# Fitting a helical minibinder to a quinoa B3 domain

The starting design is an 82-residue minibinder that lays two helices across the strands and loops of its target, the B3 domain-containing protein At1g16640-like from Chenopodium quinoa. All structures and effects on binding here are computed predictions, not measurements.

Target sequence: MPEEGQTWFTVMINYEKQYELFVPERISKLFRRSREDVRVYRGDSTRIYQFKWNKIRDKSGIEIYFKEGWYDFVKDNSIEAGDILDLLYMGDGAFKVLIWRDGKDITSEFIEISSDSSVETEPKDNDAEREKAELNYTRHSR

Starting binder: NFDPNLSKKEKRKILKDYFDKIDLSIDSIAAKLRKLYKELKDKGLSKDSKEYKTKYKLYKSLYNELIEKSKEKDEKYKLVDQ

On the binder's first helix, I26 and A30 rest against target T10, D27 and R34 form salt bridges with target R26 and D86 respectively, and Y37 leans on target W100 and D105. On the second, Y59 and Y63 hydrogen-bond to the target backbone around G103, while L66 and I67 cover target I84. Farther along, binder S70 meets target M12, and binder D74 reaches target N14 and K17. Every mutation is in the binder, and each variant is built from and compared with the current lead, the best design so far.

## The edges of the interface

What does D74N+Y77E do at the end of the second helix? Predicted affinity rises. N74 trades the aspartate's hydrogen bond to target N14 and salt bridge to target K17 for hydrogen bonds to K17 and the target's M12 backbone. E77 takes over the salt bridge, where tyrosine had no lasting contact. The pose shifts and binder Y63 leaves target I84, but the new polar pairing plausibly outweighs that loss. This variant becomes the current lead.

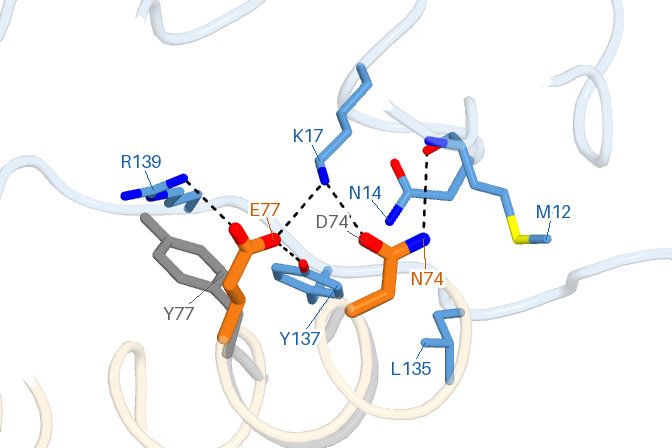
D74N+Y77E near target M12, N14 and K17, with the old binder overlaid on the new pose, old side chains in gray, new ones in orange and target residues in blue. The close-ups each come from a single predicted structure, whose polar contacts are dashed; the description keeps to bonds found in a majority of the models.

How does K9A+K16E fare on the first helix? Predicted affinity is about the same, so the lead stays. The pose moves, but neither position holds on to the target before or after, which probably explains the tolerance.

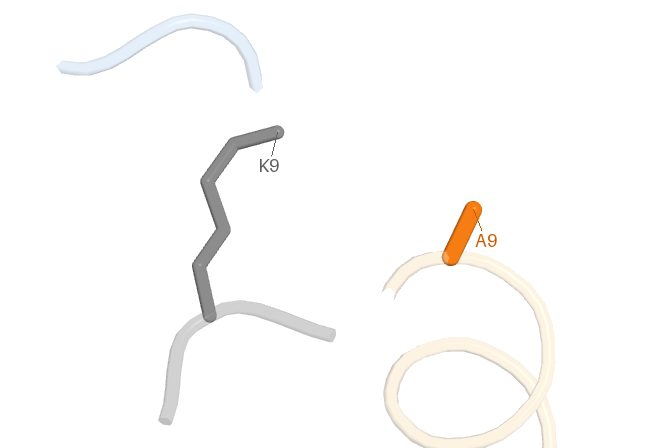
K9A, with no target residue near enough to draw.

What about N74E+E77Y? Predicted affinity falls sharply. E74 packs against and hydrogen-bonds to target N14, giving up target M12 and K17, and Y77 drops the salt bridge. In the shifted pose, binder A31 finds target W8, but binder I67 and K71 lose target M12. Releasing both of the lead's partners here is a likely cost.

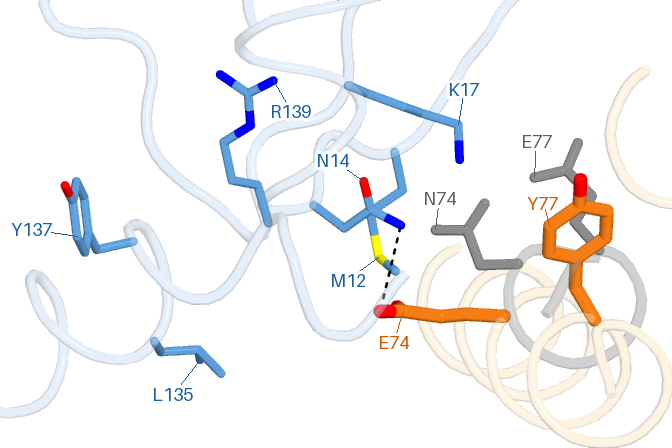
N74E+E77Y beside target M12, N14 and K17.

## Along the second helix

What happens with Y59H+S70G? The pair is expected to enhance affinity. Y59 lay against target W100 and G103 and bonded to the latter's backbone, whereas H59 only grazes them. G70 likewise keeps just a trace of serine's contact with target M12. The pose shifts, and these thinner contacts do not explain the gain. Both mutations join D74N+Y77E in the current lead.

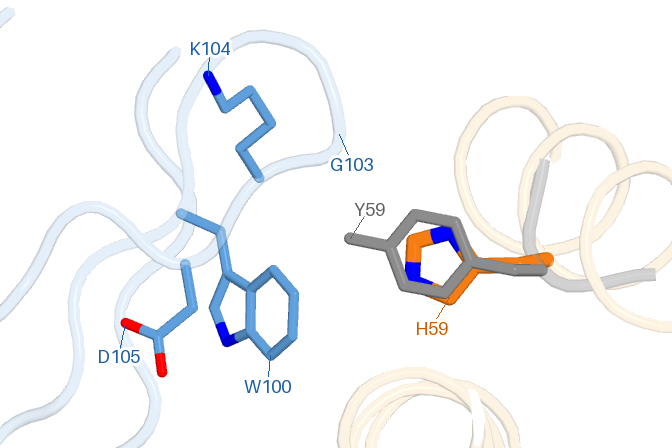
Y59H next to target W100, G103, K104 and D105.

## The strand face and its neighboring loops

Where does R34E+L66A take the design? Predicted affinity is far lower, and the binder cannot be placed reliably. In the lead, R34 lies against target W8 and pairs with target D86, while L66 covers target I84. Glutamate would face a like charge and alanine would shrink a hydrophobic contact, so either could contribute.

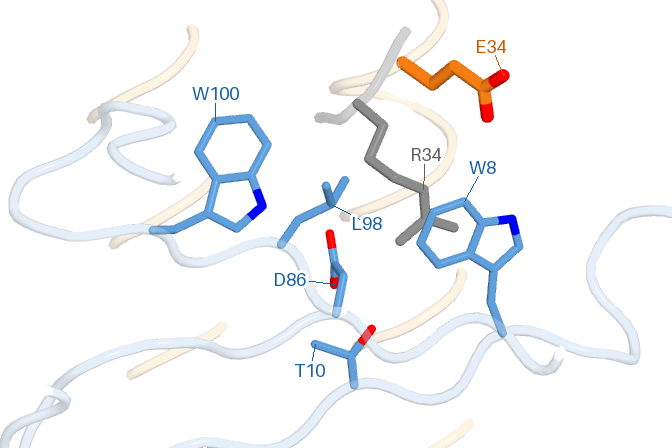
R34E overlaid on the lead's pose, near target W8, T10 and D86.

How does R34L+K78H compare? It is expected to reduce affinity greatly, and its pose is uncertain. Binder K78 only brushed target E16, so suspicion falls mainly on position 34, where leucine offers bulk but no charge to pair with target D86.

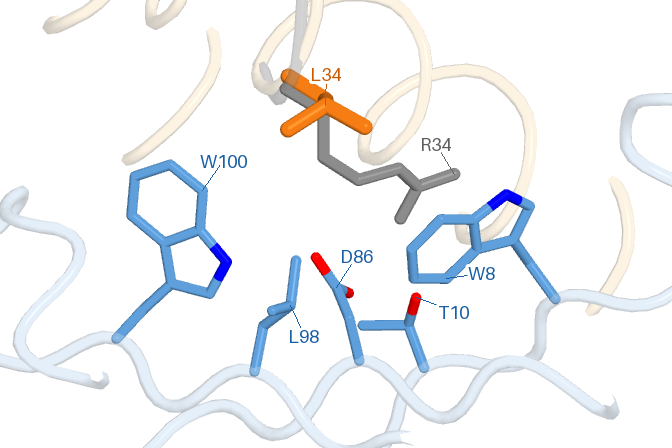
R34L placed in the lead's pose beside target W8 and D86.

And R34V+E77D? Predicted affinity drops steeply, with no dependable binding mode. Valine cannot form the salt bridge to target D86, and aspartate, though still negative, has less reach toward target K17. The lead's charge pairs on both helices may suffer at once.

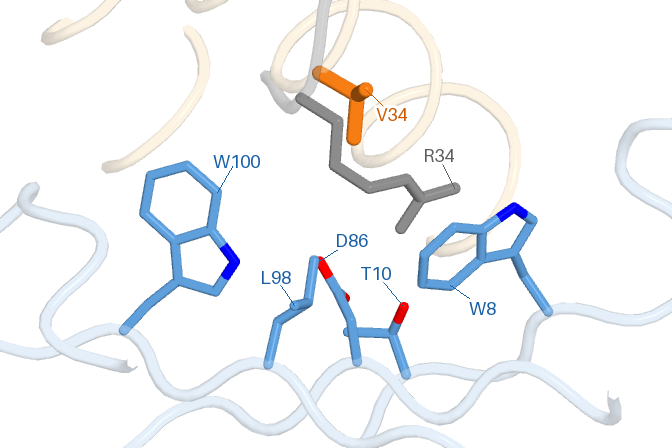
R34V superimposed on the lead's pose, with target W8, D86 and L98.

What comes of A30V+Y63L? Predicted affinity is much lower, and no trustworthy pose emerges. Valine adds a branch where alanine sat against target T10, which may crowd it. Leucine lacks the hydroxyl that lets Y63 hydrogen-bond to the target backbone at D102 and G103. The two effects cannot be separated.

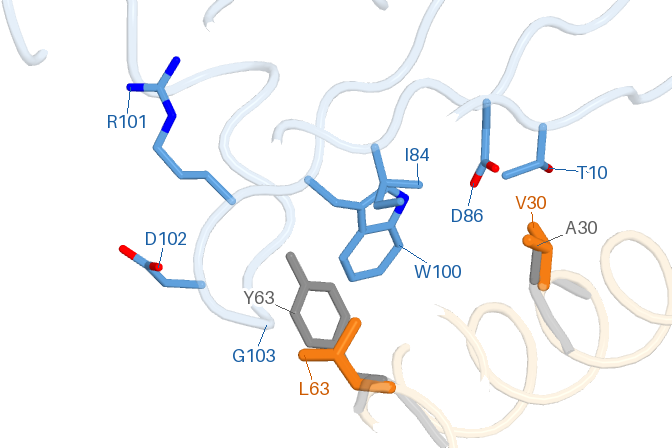
A30V+Y63L on the lead's pose, near target T10, I84, D102 and G103.

What is the effect of G70D+N74D? Predicted affinity falls a long way, and the binder's placement is unresolved. G70 sat lightly by the hydrophobic target M12, perhaps a poor setting for a charge. N74 bonded to that residue's backbone and to target K17, and aspartate cannot donate a hydrogen bond as the amide can.

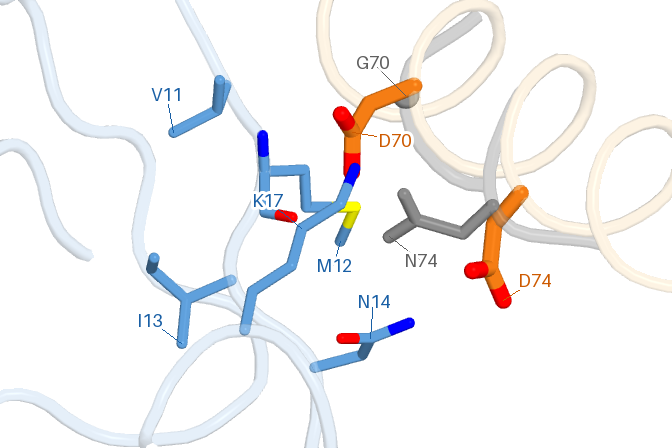
G70D+N74D on the lead's pose, beside target M12, N14 and K17.

How does the interface take R34H+G70V? Predicted affinity is far lower. H34 still touches and hydrogen-bonds to target D86, but the salt bridge and the contact with target W8 are gone. V70 sits more fully against target M12 than glycine did. As the pose shifts, binder D27 loses its bond to the target's T10 backbone and binder A30 leaves that residue, suggesting a less well seated first helix.

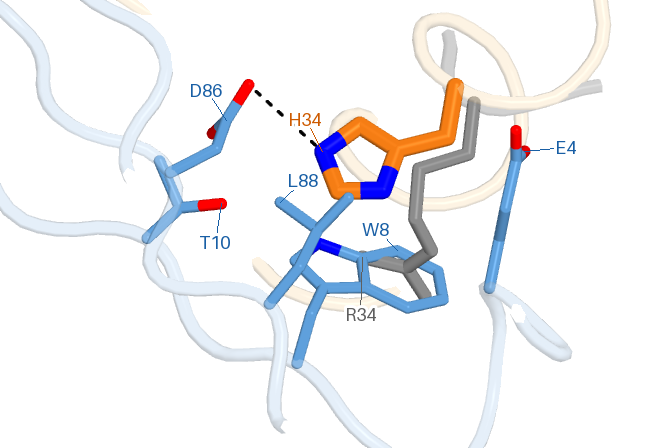
R34H near target W8, T10 and D86, with the old binder overlaid on the new pose.

What follows from R12A+I26Y? The pair is expected to reduce affinity substantially. A12 settles against target S60, which arginine only skimmed, and Y26 adds target V11 to isoleucine's contact with target T10. The extra packing does not account for the loss, though the pose shifts and the larger ring may fit awkwardly.

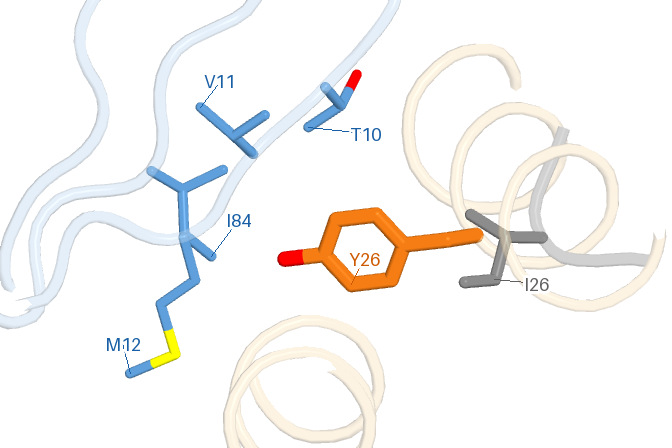
I26Y beside target T10, V11, M12 and I84.

## Around the target's G103 loop

What does H59F+Y63Q change? Predicted affinity falls. In a shifted pose, F59 rests on target W100 more firmly than histidine did. Q63 keeps the packing and backbone bond at target G103 but loses both at target D102, so a weaker hold on this loop is a plausible cause.

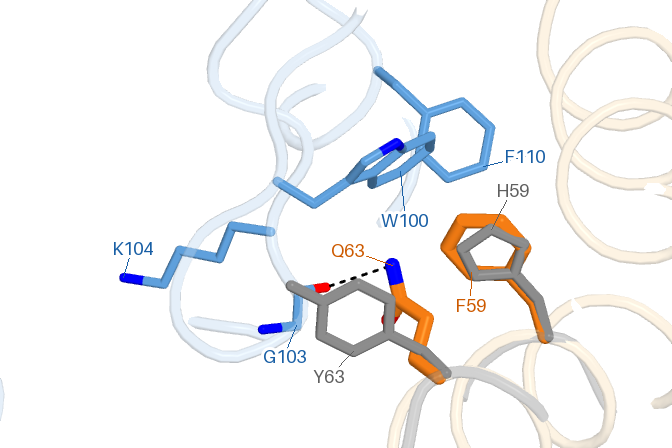
H59F+Y63Q near target W100, G103 and K104, with the old binder overlaid on the new pose.

How about R12H+H59L? Predicted affinity holds roughly level, and the lead is unchanged. Position 12 swaps a faint contact with target S60 for one with target K59, while binder L59 grazes target G103 and no longer W100. Binder L33 and L66 gain contacts with target W100 and T10 respectively, to no evident benefit.

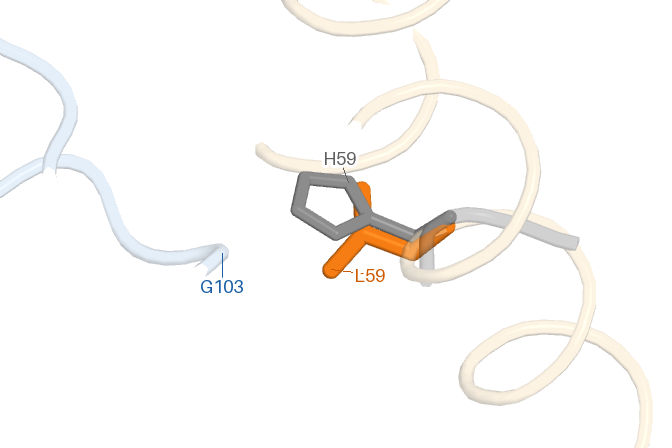
H59L beside target G103, with the old binder overlaid on the new pose.

Where does Y63F+L66E land? Predicted affinity is lower, and the binder adopts a different pose. Lacking the hydroxyl, F63 makes no bonds to the target's D102 and G103 backbone and only skims target T10 and I84. E66 loses leucine's packing on target I84, a hydrophobic surface ill suited to a charge. Either change could be responsible.

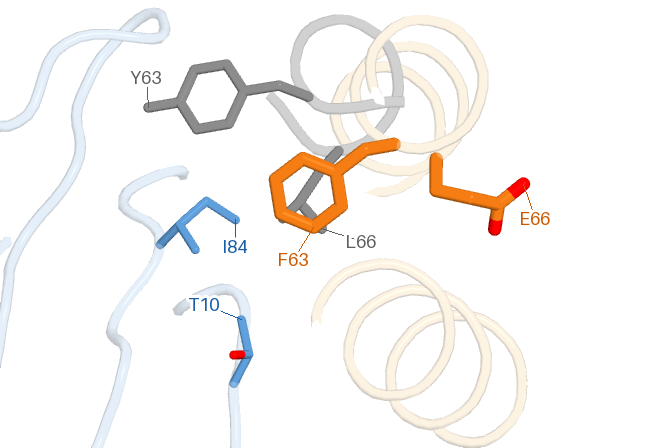
Y63F+L66E near target T10 and I84, with the old binder overlaid on the new pose.

## Polar contacts at target R26, D86 and K17

What does R12H+D27E bring? Predicted affinity hardly moves, so neither mutation is kept. H12 remains at the fringe of target S60. E27 preserves the salt bridge to target R26 and the bond to the target's T10 backbone, adding another hydrogen bond to T10 and packing against target F9 and T10. Either acid appears to serve.

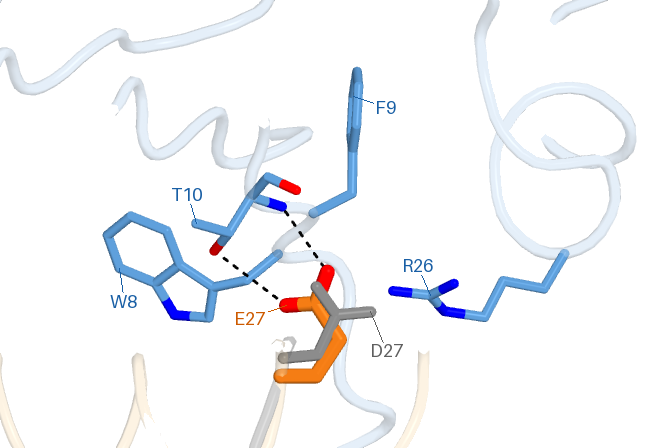
D27E among target W8, F9, T10 and R26.

How does R34I+N74H perform? Predicted affinity plunges, and the model settles on no convincing pose. Isoleucine cannot pair with target D86 as arginine does, and a histidine ring may not reproduce asparagine's bonds to target K17 and the M12 backbone.

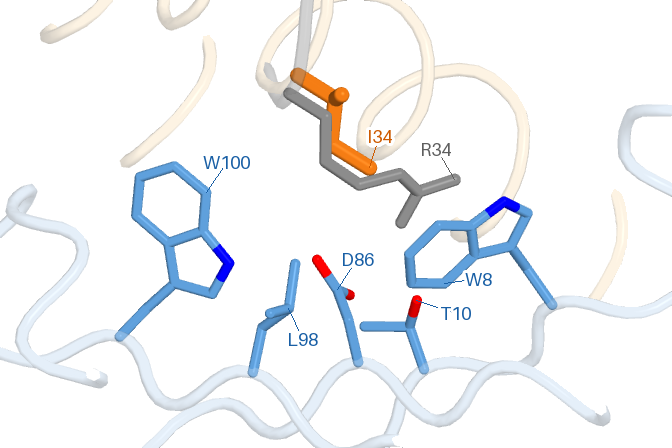
R34I on the lead's pose, near target W8, D86 and W100.

## What this target wants

The best design carries Y59H+S70G+N74 and E77 in place of the starting residues, that is, Y59H+S70G+D74N+Y77E. Its predicted affinity is far higher than the starting design's, and its interface is modelled with confidence.

Final binder: NFDPNLSKKEKRKILKDYFDKIDLSIDSIAAKLRKLYKELKDKGLSKDSKEYKTKYKLHKSLYNELIEKGKEKNEKEKLVDQ

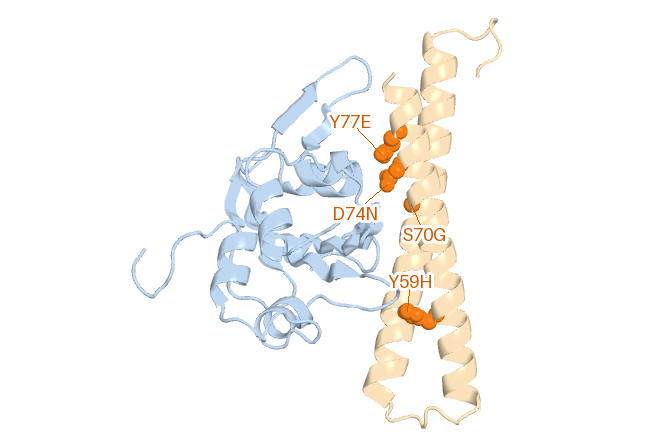
The final complex, with the target in pale blue, the binder in pale orange and the side chains that differ from the start as orange spheres.

On the binder's first helix, the predictions favor arginine at 34, long enough to lie on target W8 and charged to pair with target D86. Every variant replacing it fares far worse, although each carries a second mutation. They also favor an acid at 27 for target R26, with isoleucine at 26 and alanine at 30 against target T10. Binder Y37 contacts target W100, K104 and D105 but is never varied.

On the second helix, the predictions favor tyrosine at 63 for the target's D102 and G103 backbone, hydrophobic residues at 66 and 67 over target I84, and N74 with E77 for the target's M12 backbone and K17. Binder H59 and G70 help as a pair despite their light contact, while positions 9 and 16 appear tolerant.

The changes to avoid, all inferred from paired mutations, are removing the binder's R34 charge or Y63 hydroxyl, adding bulk at 26, 30 or 70, and placing acids at 66, 70 or 74. Extra contacts alone do not ensure higher predicted affinity.